# Side-chain preferences of an antibody Fv against a DUF1806 protein

The target was a DUF1806 domain-containing protein from the Terrabacteria group.

Target sequence: MQPISPEKIQPLLEHFCNRDVYLHLETTNGSYAVLRGEKTISVGSFVRNVVVRFERGMITGNGPYRVGLKMEHGWIYAEGLTDWDPASTENVLLMAGHDEEGRLMIAFQLSVTPFGTESGEKE

Starting Fv, numbered sequentially along each chain: VH: EVQLVESGGGLVQPGGSLRLSCAASGFTFSYSVMHWVRQAPGKGLEWVAATRIDTGLKTYADSVKGRFTISADTSKNTAYLQMNSLRAEDTAVYYCARMELSKLGALAYWGQGTLVTVSS VL: DIQMTQSPSSLSASVGDRVTITCRASQSIMSALAWYQQKPGKAPKLLIYSADSLASGVPSRFSGSRSGTDFTLTISSLQPEDFATYYCQQGFSGGTFGQGTKVEIK

All structures were modelled, and every effect on binding is a prediction drawn from them rather than a measurement.

## CDR-H3 and the light-chain loops

In trial 1, VH L104->E/VL A55->P was predicted to diminish binding sharply. VH L104, in CDR-H3, had grazed target H24, L104, A107 and Q109, while VL A55, in CDR-L2, had brushed target S119 and G120. The variant could not be placed reliably. A partly buried carboxylate or a backbone constrained by proline could have been responsible, and the starting design remained the parent sequence.

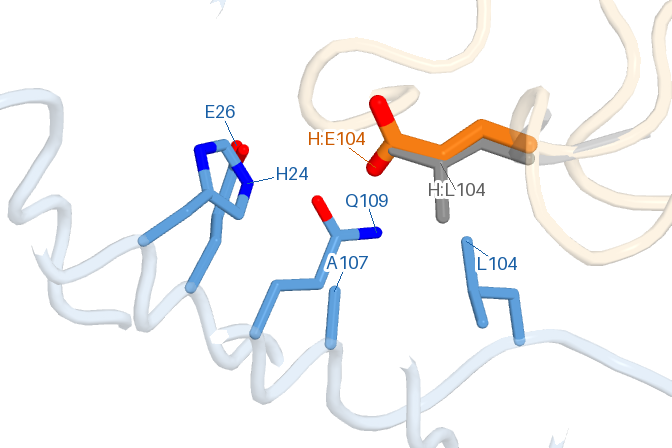
VH L104->E near target H24, E26, L104 and Q109, with the old side chain gray, the new one orange and target residues blue. These views use one predicted model apiece and draw its polar contacts as dashes; the text goes by what most predictions agree on, which may be fewer bonds.

Trial 2, VL M30->L, gave a poorer predicted binder and was discarded. The CDR-L1 methionine had rested against target E26, T28, L104, M105 and I106, but leucine lost M105 and I106. Both residues are hydrophobic, so a flexible, unbranched chain may simply have fitted these target strands better.

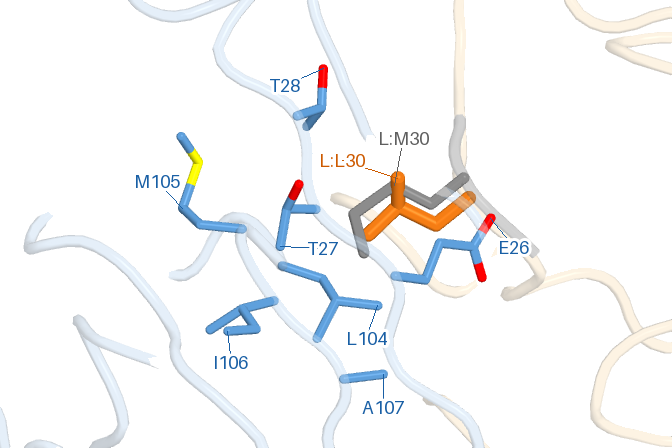
VL M30->L among target E26, T28, L104, M105 and I106.

VL S53->L/VL F92->H was predicted to boost binding in trial 3. In CDR-L2, leucine exchanged a hydrogen bond to target R48 for packing against R48, F115 and G116. In CDR-L3, histidine gave up phenylalanine's contact with target T28 but kept the packing and main-chain hydrogen bond with target L104. Its polar ring added hydrogen bonds to target S31 and the L104 backbone.

Elsewhere, VH Y31 gained contacts with target M1 and P86, while VH S102 lost target D85. Either substitution could have supplied the benefit, and both entered the parent sequence.

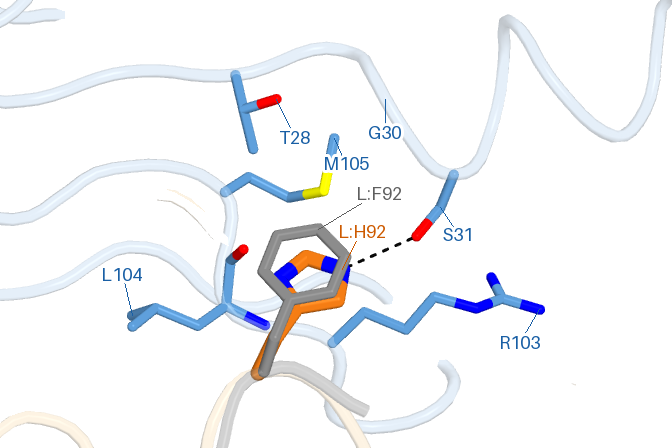
VL F92->H beside target T28, S31 and L104.

Trial 4 introduced VL M30->L/VL S50->Q, which yielded a poorer predicted binder. Here leucine retained all of methionine's partners, so lost reach could not be a general explanation for its performance. In CDR-L2, glutamine formed hydrogen bonds to target H24 and Q109, but the backbone bond from VL S50 to target R48 disappeared, as did the contacts of VH Y31 with target M1 and P86. Leucine's earlier cost left the effect of glutamine uncertain, and neither was kept.

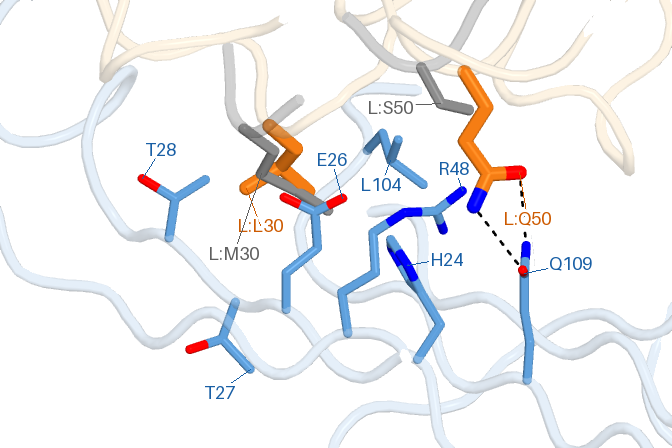
VL M30->L and VL S50->Q with target H24, E26, T28, R48 and Q109.

For VH L57->I/VH L104->E, in trial 5, predicted binding fell steeply and no dependable binding arrangement emerged. VH L57, in CDR-H2, had only skimmed target E100 to G102, whereas VH L104 had leaned on target L104. Glutamate was common to this trial and trial 1, which suggested that a negative charge was unwelcome beside that leucine and the nearby target E26, although it was never tested alone. The parent sequence stood.

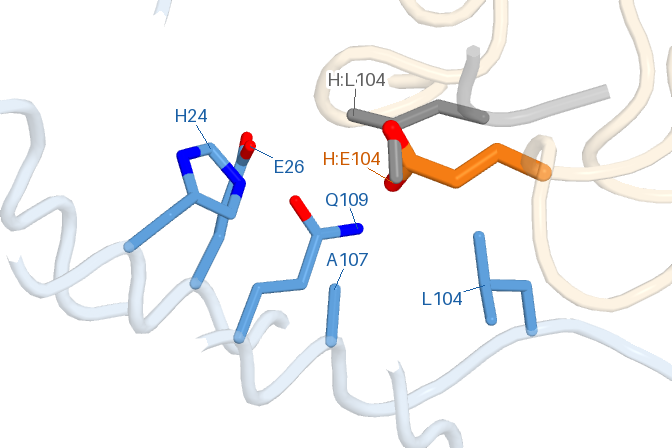
VH L104->E in the neighbourhood of target H24, E26 and L104.

## The target segment from H98 to L104 and its surroundings

Trial 6 combined VH G105->N/VL S93->F and produced a better predicted binder. The CDR-H3 glycine had made no persistent contact, but asparagine offered an amide that hydrogen-bonded to target H98. The CDR-L3 serine had scarcely reached target R103, whereas phenylalanine lay against both E101 and R103, whose long side chains offer nonpolar surface despite their charged tips. VL S31 also gained a hydrogen bond to target R48. The pair was carried forward, with the credit undivided.

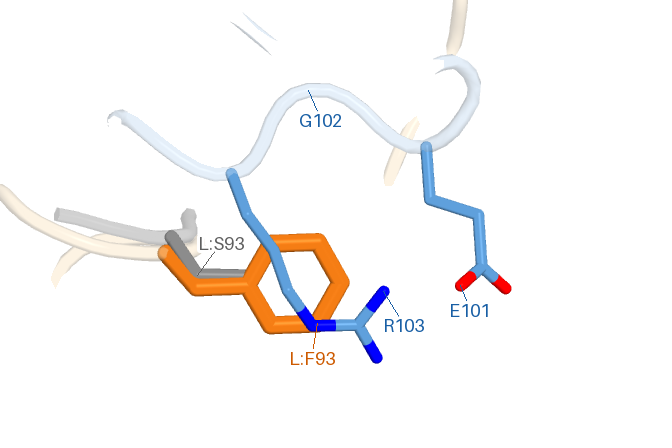
VL S93->F next to target E101, G102 and R103.

Predicted binding was essentially unchanged by VL Q27->V in trial 7. The CDR-L1 glutamine had hydrogen-bonded to target S31 and rested on V34, and valine made nonpolar contact with both. Packing apparently compensated for the lost bond, and the parent sequence kept glutamine.

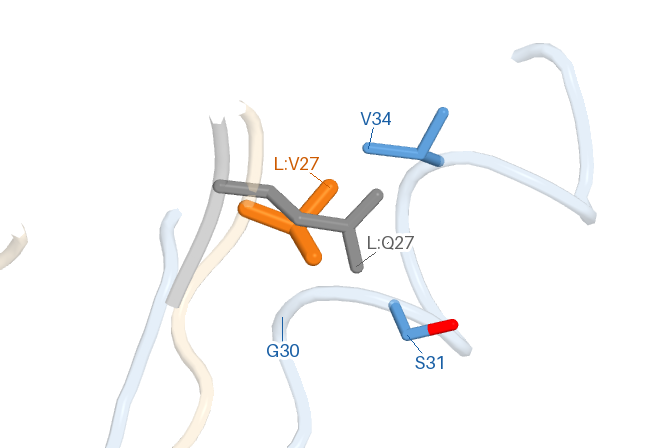
VL Q27->V by target G30, S31 and V34.

Trial 8, VL H92->F/VL F93->S, restored the original CDR-L3 and was predicted to diminish binding. Phenylalanine at VL 92 regained target T28 but could not make histidine's side-chain hydrogen bonds to target S31 and the L104 backbone. Serine at VL 93 touched target R103 but lost E101. The result supported retaining VL H92 and F93 together, without showing which mattered more.

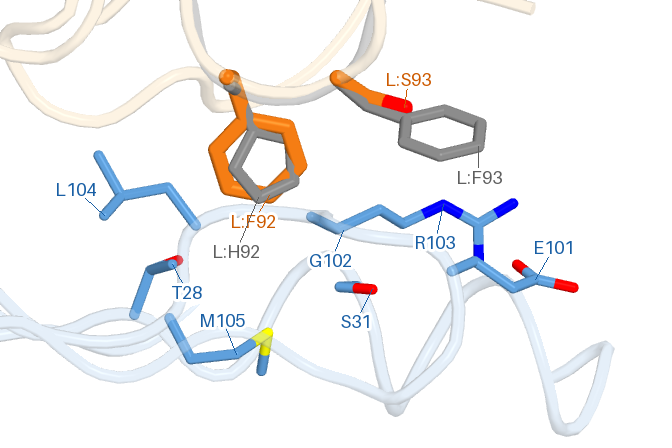
VL H92->F and VL F93->S facing target T28, S31, E101, R103 and L104.

VH T59->L, in trial 9, made little difference to predicted binding and was not adopted. Threonine and leucine alike made only glancing contact with target E101, suggesting that this CDR-H2 position was too peripheral to reward extra hydrophobic bulk.

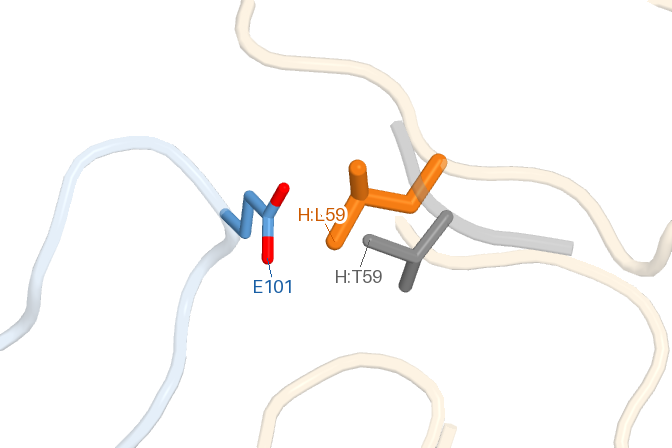
VH T59->L near target E101.

## The target strand from H24 to T28 and the interface rim

A poorer predicted binder came from VH L104->H/VL S50->M in trial 10. Histidine kept leucine's contact with target L104 and replaced packing on target H24 with hydrogen bonds to H24 and E26. Methionine preserved the backbone bond to target R48 and added packing on H24 and R48.

These local gains did not explain the outcome. The cost may have arisen elsewhere, since VH E100 came close to the like-charged target D85, and VL Q27 and H92 both lost their hydrogen bonds to target S31. Both substitutions were dropped.

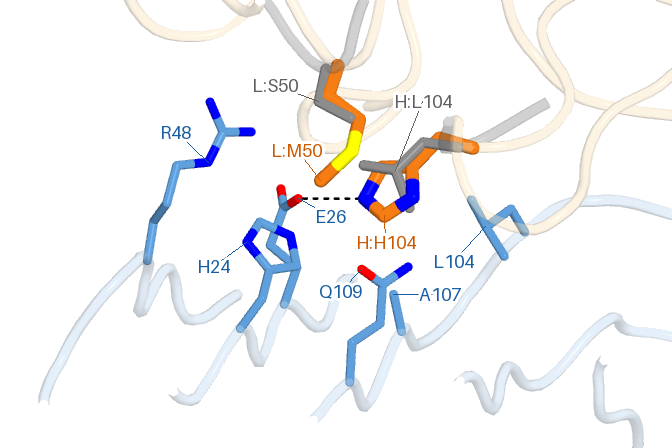
VH L104->H and VL S50->M around target H24, E26, R48 and L104.

In trial 11, VL S28->N left predicted binding about level. Serine and asparagine each hydrogen-bonded to target T28, so either small polar residue seemed adequate at this CDR-L1 position. Serine stayed.

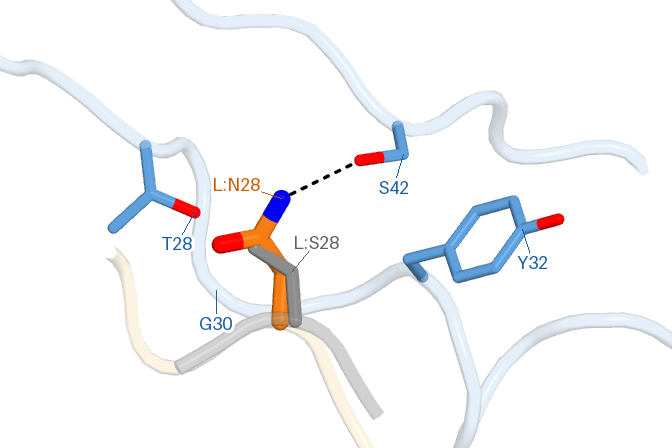
VL S28->N alongside target T28 and G30.

Trial 12, VH T59->I, had no appreciable predicted effect and left the parent sequence unaltered. Isoleucine brushed target G102 as well as E101 but, like leucine before it, made no substantial contact.

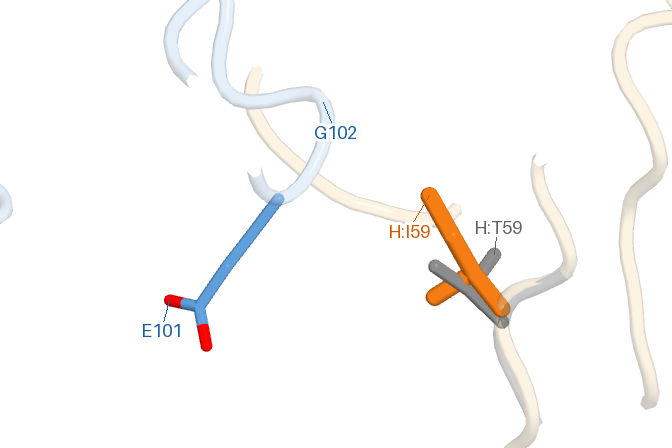
VH T59->I near target E101 and G102.

## The heavy chain against the target N-terminus and adjacent strands

In trial 13, VH D54->F/VH L101->K was predicted to diminish binding greatly. In CDR-H2, phenylalanine settled on target P3, which aspartate had only grazed. In CDR-H3, VH L101 had nestled among target M1, W84, D85 and A96. Lysine kept M1, reached H98 and formed a salt bridge with D83, but abandoned W84, D85 and A96.

VH Y31 and R52 also lost their contacts with target M1. The new charge pair plausibly could not repay the lost packing, though phenylalanine may have contributed to the decline. The variant was set aside.

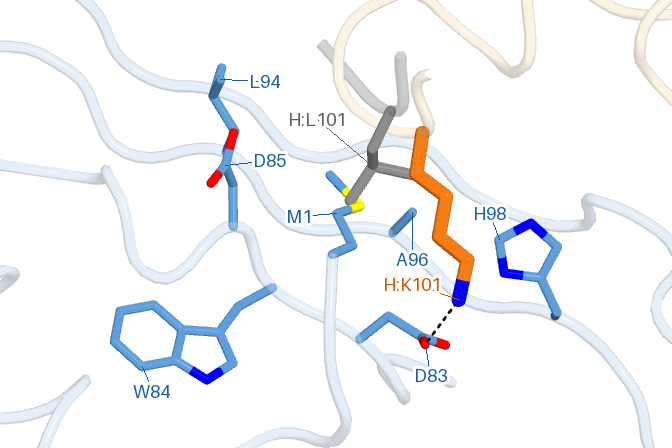
VH L101->K among target M1, D83, W84, D85, A96 and H98.

VH S102->G was predicted to boost binding in trial 14 and joined the parent sequence. Serine had rested against target L94, whereas glycine gave up that contact and made a backbone hydrogen bond to target Q109. Removing the side chain probably gave CDR-H3 the room or flexibility to bring its main chain into position. VL F93 also picked up target G102.

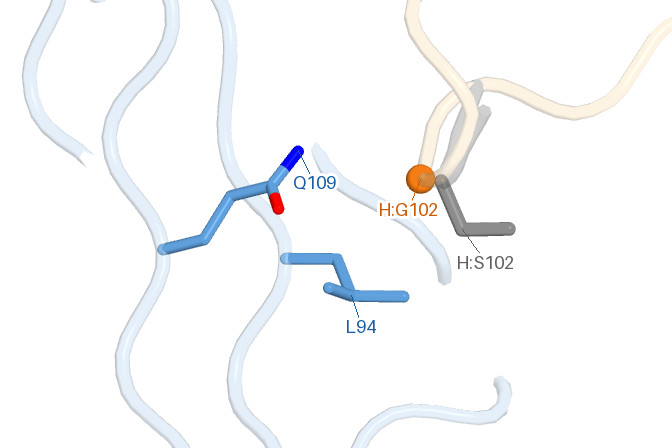
VH S102->G with target L94 and Q109.

Trial 15, VH L101->T/VL A32->M, gave a far poorer predicted binder with no trustworthy placement on the target, and was discarded. Threonine, shorter and more polar than leucine, may have underfilled the site formed by target M1, W84, D85 and A96, consistent with the loss seen with lysine. Alternatively, methionine may have crowded CDR-L1, where alanine had lightly touched target L104.

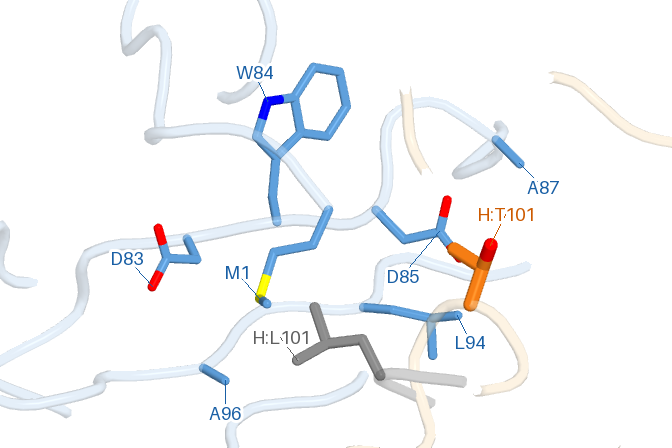
VH L101->T, with the variant overlaid on the parent sequence's pose, near target M1, W84, D85 and A96.

## The resulting interface

The best design came from trial 14 and carried VH S102->G/VH G105->N/VL S53->L/VL F92->H/VL S93->F. It was a far better predicted binder than the starting Fv, and its interface was modelled with confidence.

Final sequence: VH: EVQLVESGGGLVQPGGSLRLSCAASGFTFSYSVMHWVRQAPGKGLEWVAATRIDTGLKTYADSVKGRFTISADTSKNTAYLQMNSLRAEDTAVYYCARMELGKLNALAYWGQGTLVTVSS VL: DIQMTQSPSSLSASVGDRVTITCRASQSIMSALAWYQQKPGKAPKLLIYSADLLASGVPSRFSGSRSGTDFTLTISSLQPEDFATYYCQQGHFGGTFGQGTKVEIK

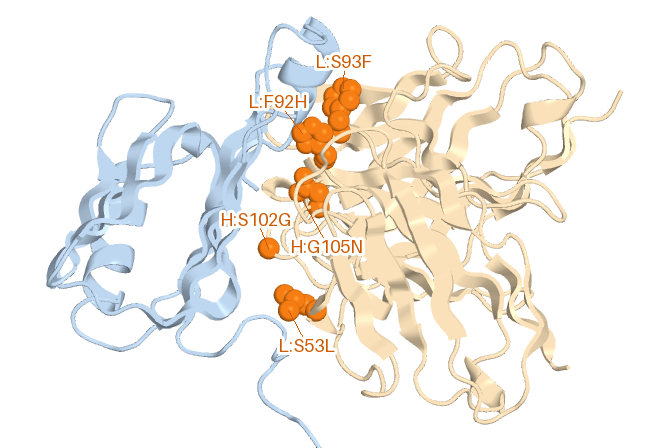
The final complex, with the target pale blue, the binder pale orange and side chains that differ from the start shown as orange spheres.

On the heavy chain, the predictions favored leucine at VH 101 against target M1, W84 and A96, glycine at VH 102 for a backbone bond to target Q109, and leucine at VH 104 beside target H24. An amide at VH 105 suited target H98. On the light chain, they favored methionine at VL 30, a hydrophobic residue at VL 53 against target F115, a hydrogen-bonding ring at VL 92 and an aromatic residue at VL 93 over target E101 to R103. Only the preferences at VH 102 and VL 30 were supported by single substitutions.

Salt bridges from VH R52 to target D83, VL D52 to target R48 and VL R66 to target E26 were present in both the starting and final models, though never probed. VL 27, VL 28 and VH 59 tolerated the changes tried without predicted gain. The predictions argued against leucine at VL 30 and, on the evidence of paired substitutions, against charged or polar residues at VH 101 and VH 104 and larger side chains at VL 50.